The target is PilF, a type IV pilus assembly protein from Povalibacter; the sequence used may cover just one domain.

Target sequence: MLLLSALALLASCSSSPNRERVQLMQLARQADLNYQSGKFDVARQQYERLVAANPRFVPGHLRLGALAYRKGDVSSARERFEIATRLDPRNEQAKYNLAMLHLNEASRLLNDYAKLTAKATHRQDVLVLLSHLKEFGEK

The site was a largely helical surface with a loop at the end of the chain. The binder was a nanobody, numbered sequentially along its chain, as was the target.

Starting nanobody: EVQLVESGGGLVQAGGSLRLSCAASGSIGIFNVMGWYRQAPGKQRVVVASISSSGRTDYSNSVKGRFTISRDNAKNTVYLQMNSLKPEDTAVYYCWLRANFGLQYWGQGTQVTVSS

This is the structural model for those sequences.
């Protein structure tokens, strides 16, 4: 009798929708702390849970895109940043991240181009552009 | 994946010098800042110096004029020349890299001990 009553109370408390929202908010804060401290595998798993619970969670897509880029998966990074821009077209961070991804990839290709020969047709203009991009990315 | 490997720590007498090195492996991209933080026993980790990929430097007030940060972009390596060392410079020194998208990387740390 008493044991059955205690089990019933525990079961009913575990299903509160408000408790789940609070847990997801705390998970988001913890994920950001892990991301900022470089605990990337833990942060990735947490952001995957957050986006699974809310596919419209723009910060989750931005972080998952960055984490994909960290592993060298540029195509998944681009896809995640594009999802973020579609979900919130006015999101400044989403637009900036997508632009920076493209600039970083273009810079890699332009650097390779400049190394081909000292006589490459566009070499001087490419070197000037690369110097300006370095200064831009530092701000 | 980016990894940072520090070297150059050790024991030195006050007034002496040390040079720290940190090499970054992996692709760090064109948009990055490298630098050094330090953590004295029982204290928080604090910035010492930083240098951007274009060579722009920043120093904490406690090390200005004594420490010089530099980098070799071809080797993805950052250096910290520490002159006129004081006992209060005793700490674990951590190499640090800020890359795209708020990604930050830390080295394992190297001990610097300055004896009086």
């Amino acid at each position: 009798m008493l044991l059955l009553s205690a089990l019933a109370l525990l079961a009913s408390c575990s299903s509160s929708p408000n408790r789940e929202r609070v847990q997801l908010m705390q998970l988001a804060r913890q994920a950001d702390l892990n991301y900022q401290s470089g605990k990337f595998d833990v942060a990735r798993q947490q952001y995957e849970r957050l986006v699974a619970a809310n596919p419209r969670f723009v910060p989750g897509h931005l972080r998952l895109g960055a984490l994909a880029y960290r592993k060298g998966d540029v195509s998944s990074a681009r896809e995640r940043f594009e999802i973020a821009t579609r979900l919130d077209p006015r999101n400044e961070q989403a637009k900036y991240n997508l632009a920076m991804l493209h600039l970083n990839e273009a810079s890699r290709l332009l650097n390779d181009y400049a190394k081909l020969t000292a006589k490459a047709t566009h070499r001087q203009d490419v070197l000037v552009l690369l110097s300006h991009l370095k200064e831009f990315g530092e701000k | 994946e980016v990894q940072l490997v520090e070297s150059g720590g050790g024991l030195v007498q006050a007034g002496g010098s040390l040079r720290l090195s940190c090499a970054a492996s992996g692709s760090i991209g064109i948009f990055n800042v490298m630098g050094w933080y330090r953590q004295a026993p029982g204290k928080q980790r604090v910035v010492v110096a930083s240098i951007s990929s274009s060579g722009r430097t920043d120093y904490s007030n406690s090390v200005k004029g004594r420490f010089t940060i530099s980098r070799d972009n071809a080797k993805n390596t950052v250096y910290l020349q520490m002159n006129s060392l004081k006992p209060e410079d005793t700490a674990v020194y951590y190499c640090w890299l800020r890359a795209n998208f708020g990604l930050q990387y830390w080295g394992q740390g190297t001990q610097v001990t300055v004896s009086s």

In the starting model, CDR1 lay near the target's N104 and L133, CDR2 met its K134 and E138, and CDR3 reached its Y35, F40 and Y69. All structures and binding outcomes here are computed predictions, with no experimental measurements behind them. Each design was made from and compared with the current lead, and its mutations were kept only if it took over that role.

## Design 1

The first mutation was F to A at position 31 in CDR1, where the ring had rested on the target's M100, L103, N104, L133 and G137. The design was predicted to bind better and became the current lead. A31 only grazed the target, but the binder's I30 shifted onto target M100 and L103, and its S53 gained a hydrogen bond to the backbone of target K134. Removing bulk probably let these neighbours settle.

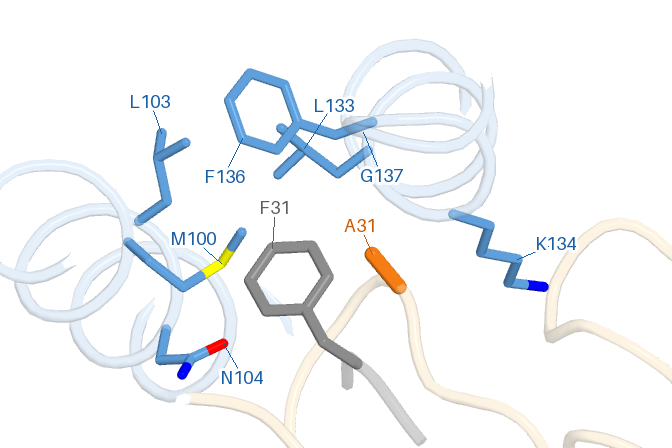
F to A at position 31 near target M100, L103 and L133, with the old side chain gray, the new one orange and target residues blue. Dashes in these pictures mark polar contacts in a single prediction; only those that persist from model to model count as bonds in the text.

## Design 2

This design combined A to Y at position 31, F to I at 101 and Q to T at 104. The alanine had made little contact, the phenylalanine had sat among target A66, Y69, F81, N97, M100 and L101, and the glutamine had hydrogen-bonded to target Q36. It was predicted to bind far worse. No reliable pose emerged, leaving the cause unresolved.

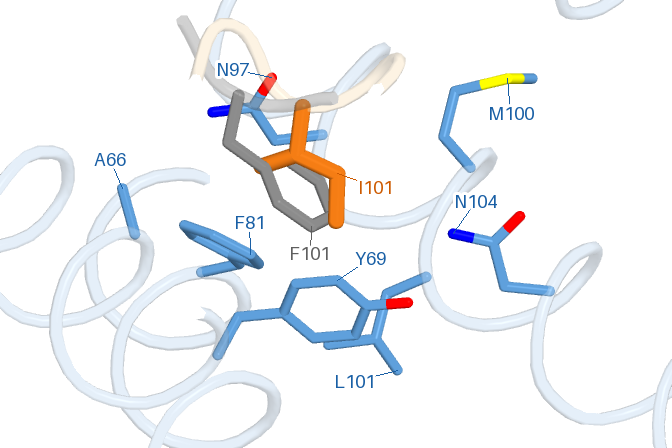
F to I at position 101, with target A66, Y69, F81 and L101.

## Design 3

Next came S to E at position 27, G to R at 29 and S to P at 54. Positions 27 and 29 had brushed target Y69 and N104 respectively, while the serine at 54 had hydrogen-bonded to target E138 through both backbone and side chain. The design underperformed in silico. R29 reached target Y69 and E27 found no lasting partner. P54 lay along target E135 to K139 without those hydrogen bonds, a plausible cost because proline cannot donate any.

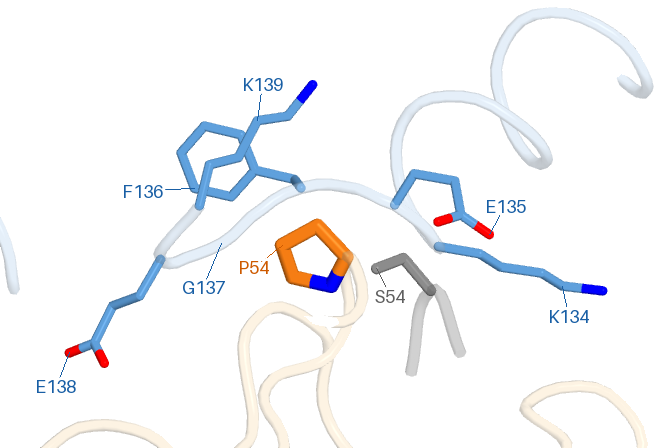
S to P at position 54, beside target K134 to K139.

## Design 4

G to E at position 102 replaced a CDR3 residue that had only skimmed target Y35 and R63. The mutation was predicted to be neutral and was not kept. E102 formed a salt bridge with target R63 and a hydrogen bond to Q36, while the binder's F101 lost its backbone bond to R63. The gains and losses may have cancelled.

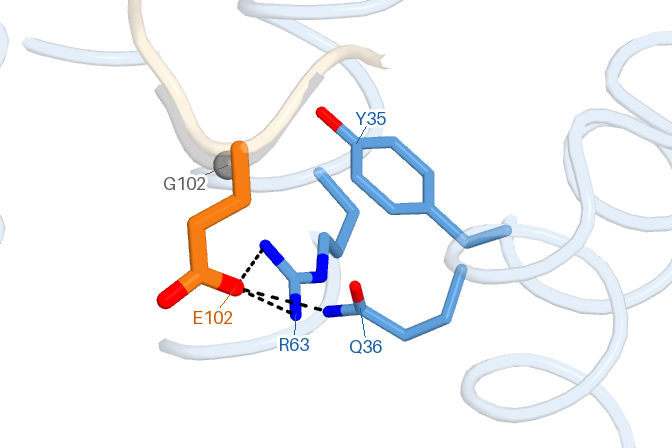
G to E at position 102, with target Y35, Q36 and R63.

## Design 5

The mutations were S to M at position 53, S to Y at 54 and N to Y at 100. The old residues had hydrogen-bonded to the target's K134 backbone, E138 and N104, respectively. Together they were predicted to be deleterious. M53 packed against target K134, Y54 against E135 and E138, and Y100 against Y69. All three side-chain hydrogen bonds disappeared, suggesting that bulk was a poor substitute here.

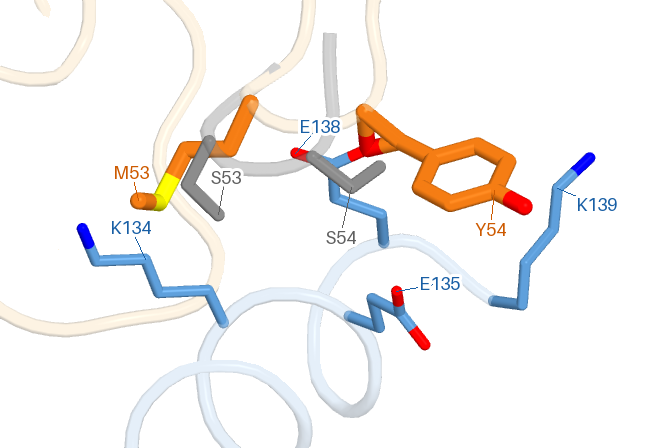
S to M at position 53 and S to Y at 54, near target K134, E135 and E138.

## Design 6

S to R at position 27 came with I to V at 30 and F to I at 101. The serine had grazed target Y69, the isoleucine had contacted target M100, L103 and L133, and the phenylalanine had occupied the pocket around target F81. Predicted binding was worse. R27 paired with target E105 but approached the like-charged R108. V30 lost target M100 and L133, and I101 lost M100 and its backbone hydrogen bonds. Either repulsion or thinner packing could have been responsible.

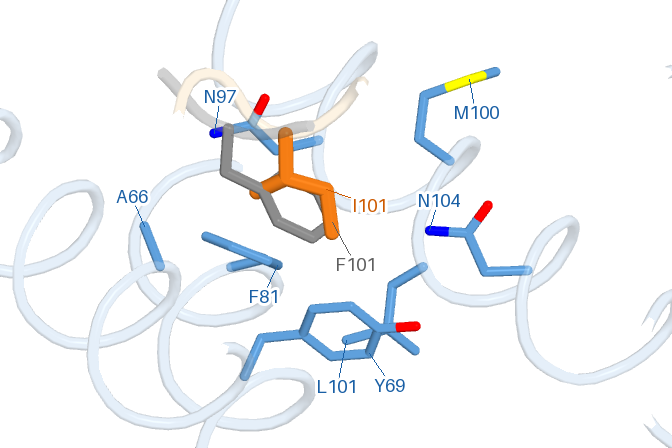
F to I at position 101, among target Y69, F81, M100 and L101.

## Design 7

This design carried A to W at position 31, R to H at 56 and G to Q at 102. The old residues had made only glancing contacts, near target L133, E138 and R63 respectively. It was predicted to bind worse. H56 had no steady partner and Q102 bonded to target R63. W31 packed broadly, but the binder's I30 left target M100 and L103, and S53 lost its bond to target K134. This reversed the gains of design 1, again suggesting crowding at position 31.

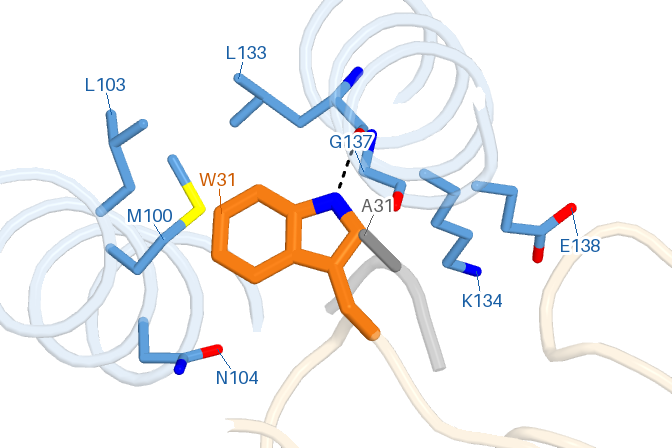
A to W at position 31, with target M100, L103, L133 and K134.

## Design 8

R to Y at position 56 changed a CDR2 residue lying loosely beside target E138 and K139. It was predicted to be harmless, and the current lead stayed. Y56 rested on target K139, a peripheral contact that apparently added little.

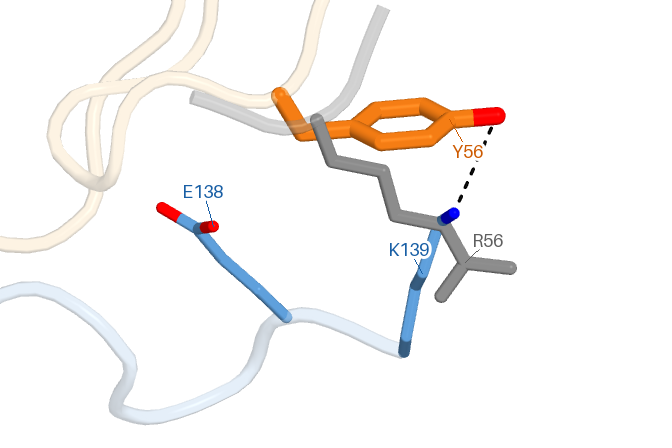
R to Y at position 56, beside target E138 and K139.

## Design 9

S to T at position 54, F to Q at 101 and L to F at 103 were tried together. The serine had bonded to target E138, the phenylalanine had filled the pocket around target F81, and the leucine had leaned on target Y35 and F40. The combination was predicted to be severely harmful. It gave no dependable pose. A polar glutamine in a mostly hydrophobic pocket was one plausible cause.

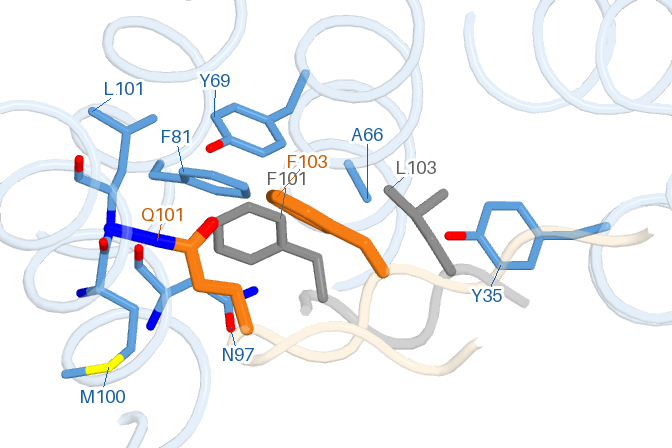
F to Q at position 101 and L to F at 103, with target Y35, Y69 and F81.

## Design 10

Here the mutations were S to T at position 27, I to F at 30 and S to D at 54. The old residues had, in turn, brushed target Y69, packed on target M100, L103 and L133, and bonded to target E138. This design underperformed the current lead in silico. T27 changed little, and F30 traded target M100 and L103 for S107. D54 lost both bonds to target E138, perhaps because two carboxylates repel.

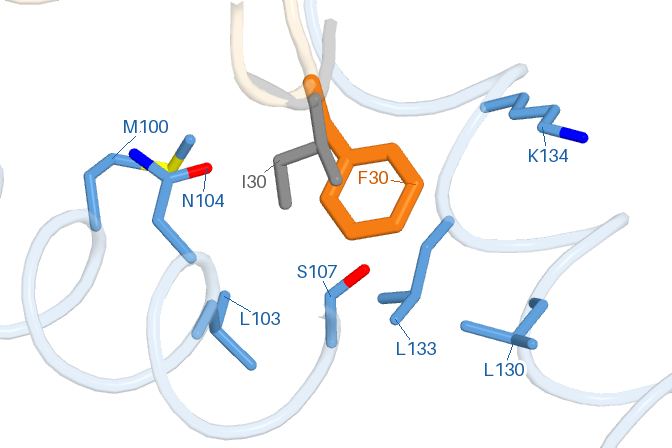
I to F at position 30, with target M100, L103, S107 and L133.

## Design 11

N to A at position 100 removed a side chain that had touched target M100 and hydrogen-bonded to target N104. Predicted binding was about the same, and the mutation was dropped. A100 scarcely reached target N104, so the asparagine's contacts appeared dispensable.

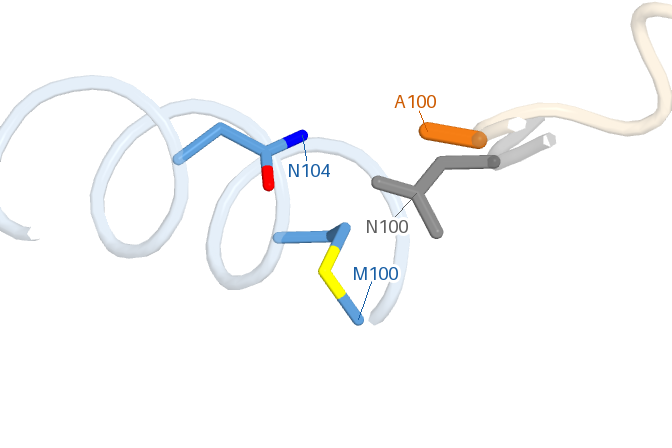
N to A at position 100, near target M100 and N104.

## Design 12

This design joined I to L at position 30, S to A at 53 and L to E at 103. The isoleucine had packed around target L133, the serine had bonded to the target's K134 backbone, and the leucine had covered target Y35 and F40. It was predicted to bind much worse. The complex could not be modelled with confidence, though losing a hydroxyl and placing a charge against aromatic rings were both possible costs.

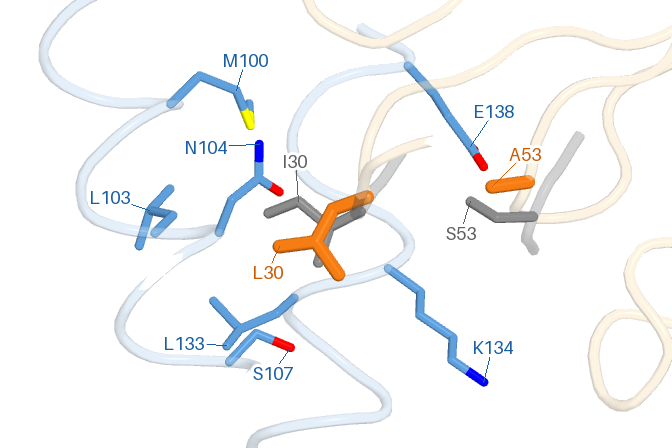
I to L at position 30 and S to A at 53, near target L103, L133 and K134.

## Design 13

The mutations were S to H at position 52, S to G at 54 and N to S at 100. Both serines had bonded to target E138, and the asparagine to target N104. The design outperformed the current lead in silico and replaced it. H52 hydrogen-bonded to the backbone of target K134 and F136 and packed on E135, G137 and E138. G54 bonded backbone to backbone with target K134, while S100 kept the bond to target N104. A closer fit of CDR2 to the target's main chain probably helped, though no mutation was isolated.

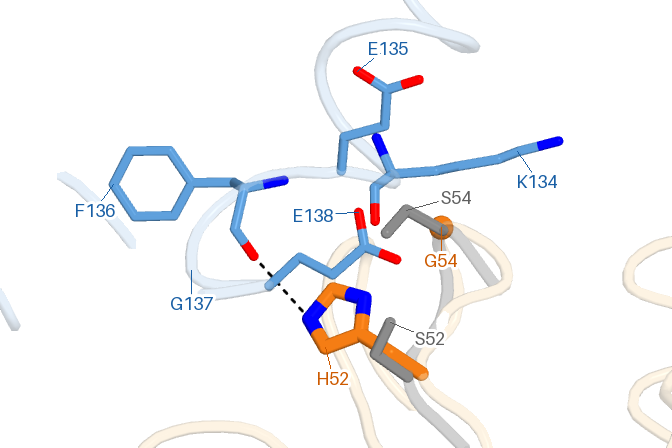
S to H at position 52 and S to G at 54, along target K134 to E138.

## Design 14

G to F at position 29 was combined with S to D at 100 and F to Y at 101. The glycine had grazed target N104, the serine had bonded to it, and the phenylalanine had sat in the pocket around target F81. The set was predicted to be strongly deleterious. No credible pose was obtained. The pocket may not have accommodated a hydroxyl, but the other mutations could equally have been at fault.

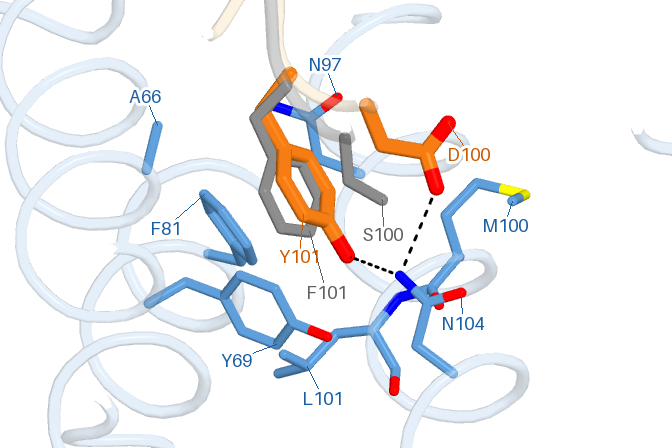
F to Y at position 101 and S to D at 100, with target Y69, F81 and N104.

## Design 15

This design introduced G to D at position 29, D to S at 58 and R to K at 98. The glycine had lightly touched target N104, and the other two had no steady contact. It was predicted to bind better and became the current lead. D29 formed a salt bridge with target R108 and hydrogen bonds to Y69 and N104. The binder's R56 gained contact with target K139, while I30 lost its backbone bond to target N104. With S58 and K98 still making no lasting contact, D29 was the likeliest contributor.

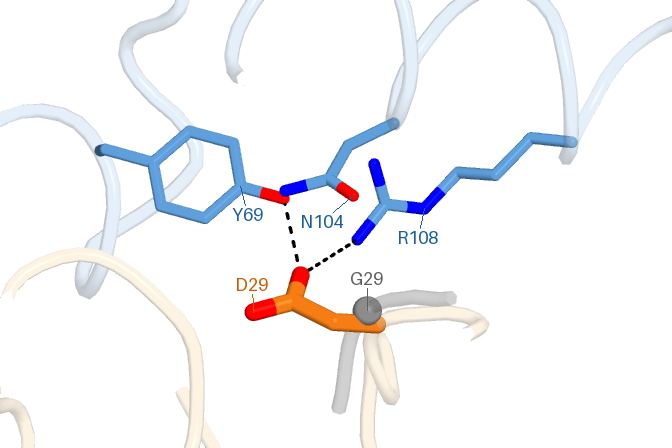
G to D at position 29, with target Y69, N104 and R108.

## Design 16

D to S at position 29, H to S at 52 and S to G at 100 followed. The aspartate had engaged target Y69, N104 and R108, the histidine the backbone of target K134 and F136, and the serine target N104. Predicted binding was far worse. S29 hardly touched the target, S52 bonded to target E138 instead, and G100 made no steady contact. Since alanine had been tolerated at 100 earlier, the losses at 29 and 52 probably mattered most.

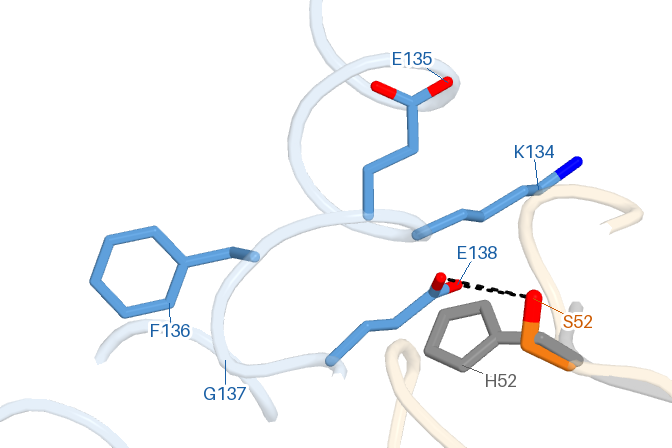
H to S at position 52, beside target K134, F136 and E138.

## Design 17

L to E at position 103 replaced a leucine that had packed against target Y35, F40 and R70. This mutation was predicted to be very harmful. E103 kept only target Y35, the binder's E1 lost its salt bridge to target R70, and D29 left target Y69. A carboxylate probably suited this aromatic patch poorly, which may also help explain design 12.

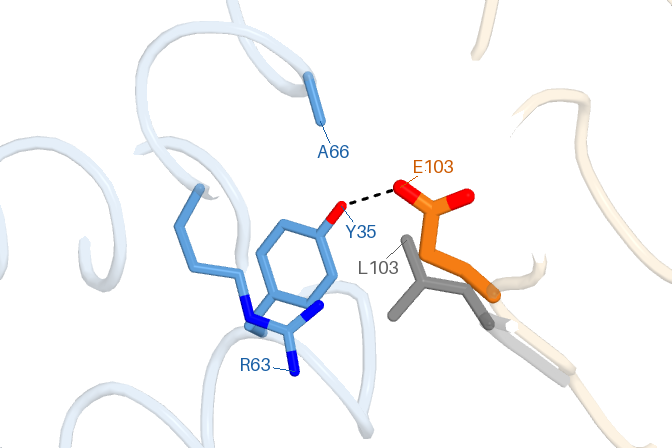
L to E at position 103, with the old binder laid onto the new pose, near target Y35, R63 and A66.

## The final design

Design 15 was the best overall, predicted to bind far better than the start, with a confidently modelled interface. It carried the mutations of designs 1, 13 and 15.

Final nanobody: EVQLVESGGGLVQAGGSLRLSCAASGSIDIANVMGWYRQAPGKQRVVVASIHSGGRTSYSNSVKGRFTISRDNAKNTVYLQMNSLKPEDTAVYYCWLKASFGLQYWGQGTQVTVSS

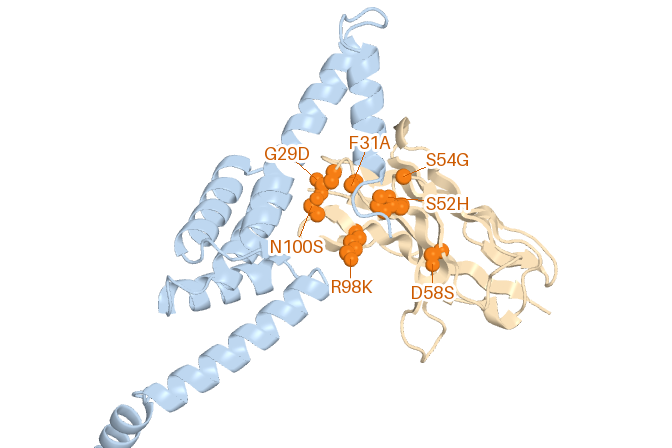
The whole final complex, with the target pale blue, the binder pale orange and side chains that differ from the start as orange spheres.

The predictions favored a hydrophobic CDR3 core, with F101 in the pocket formed by target A66, Y69, F81, N97, M100 and L101, and the binder's L103 against target Y35, F40 and R70. Glutamate at 103 was unfavorable on its own. Every design replacing F101 or I30 also fared worse, though always alongside other mutations.

In CDR1, they favored aspartate at 29 facing target R108, isoleucine at 30 near target L133, and a small residue at 31 rather than an aromatic one. In CDR2, they favored H52, S53 and G54 hydrogen-bonding to the target backbone around K134; designs with bulkier residues, proline or aspartate at 54 all did worse. Serine at binder position 100 bonded to target N104 but appeared less critical, and added contacts at 56 or 102 brought no predicted gain on their own.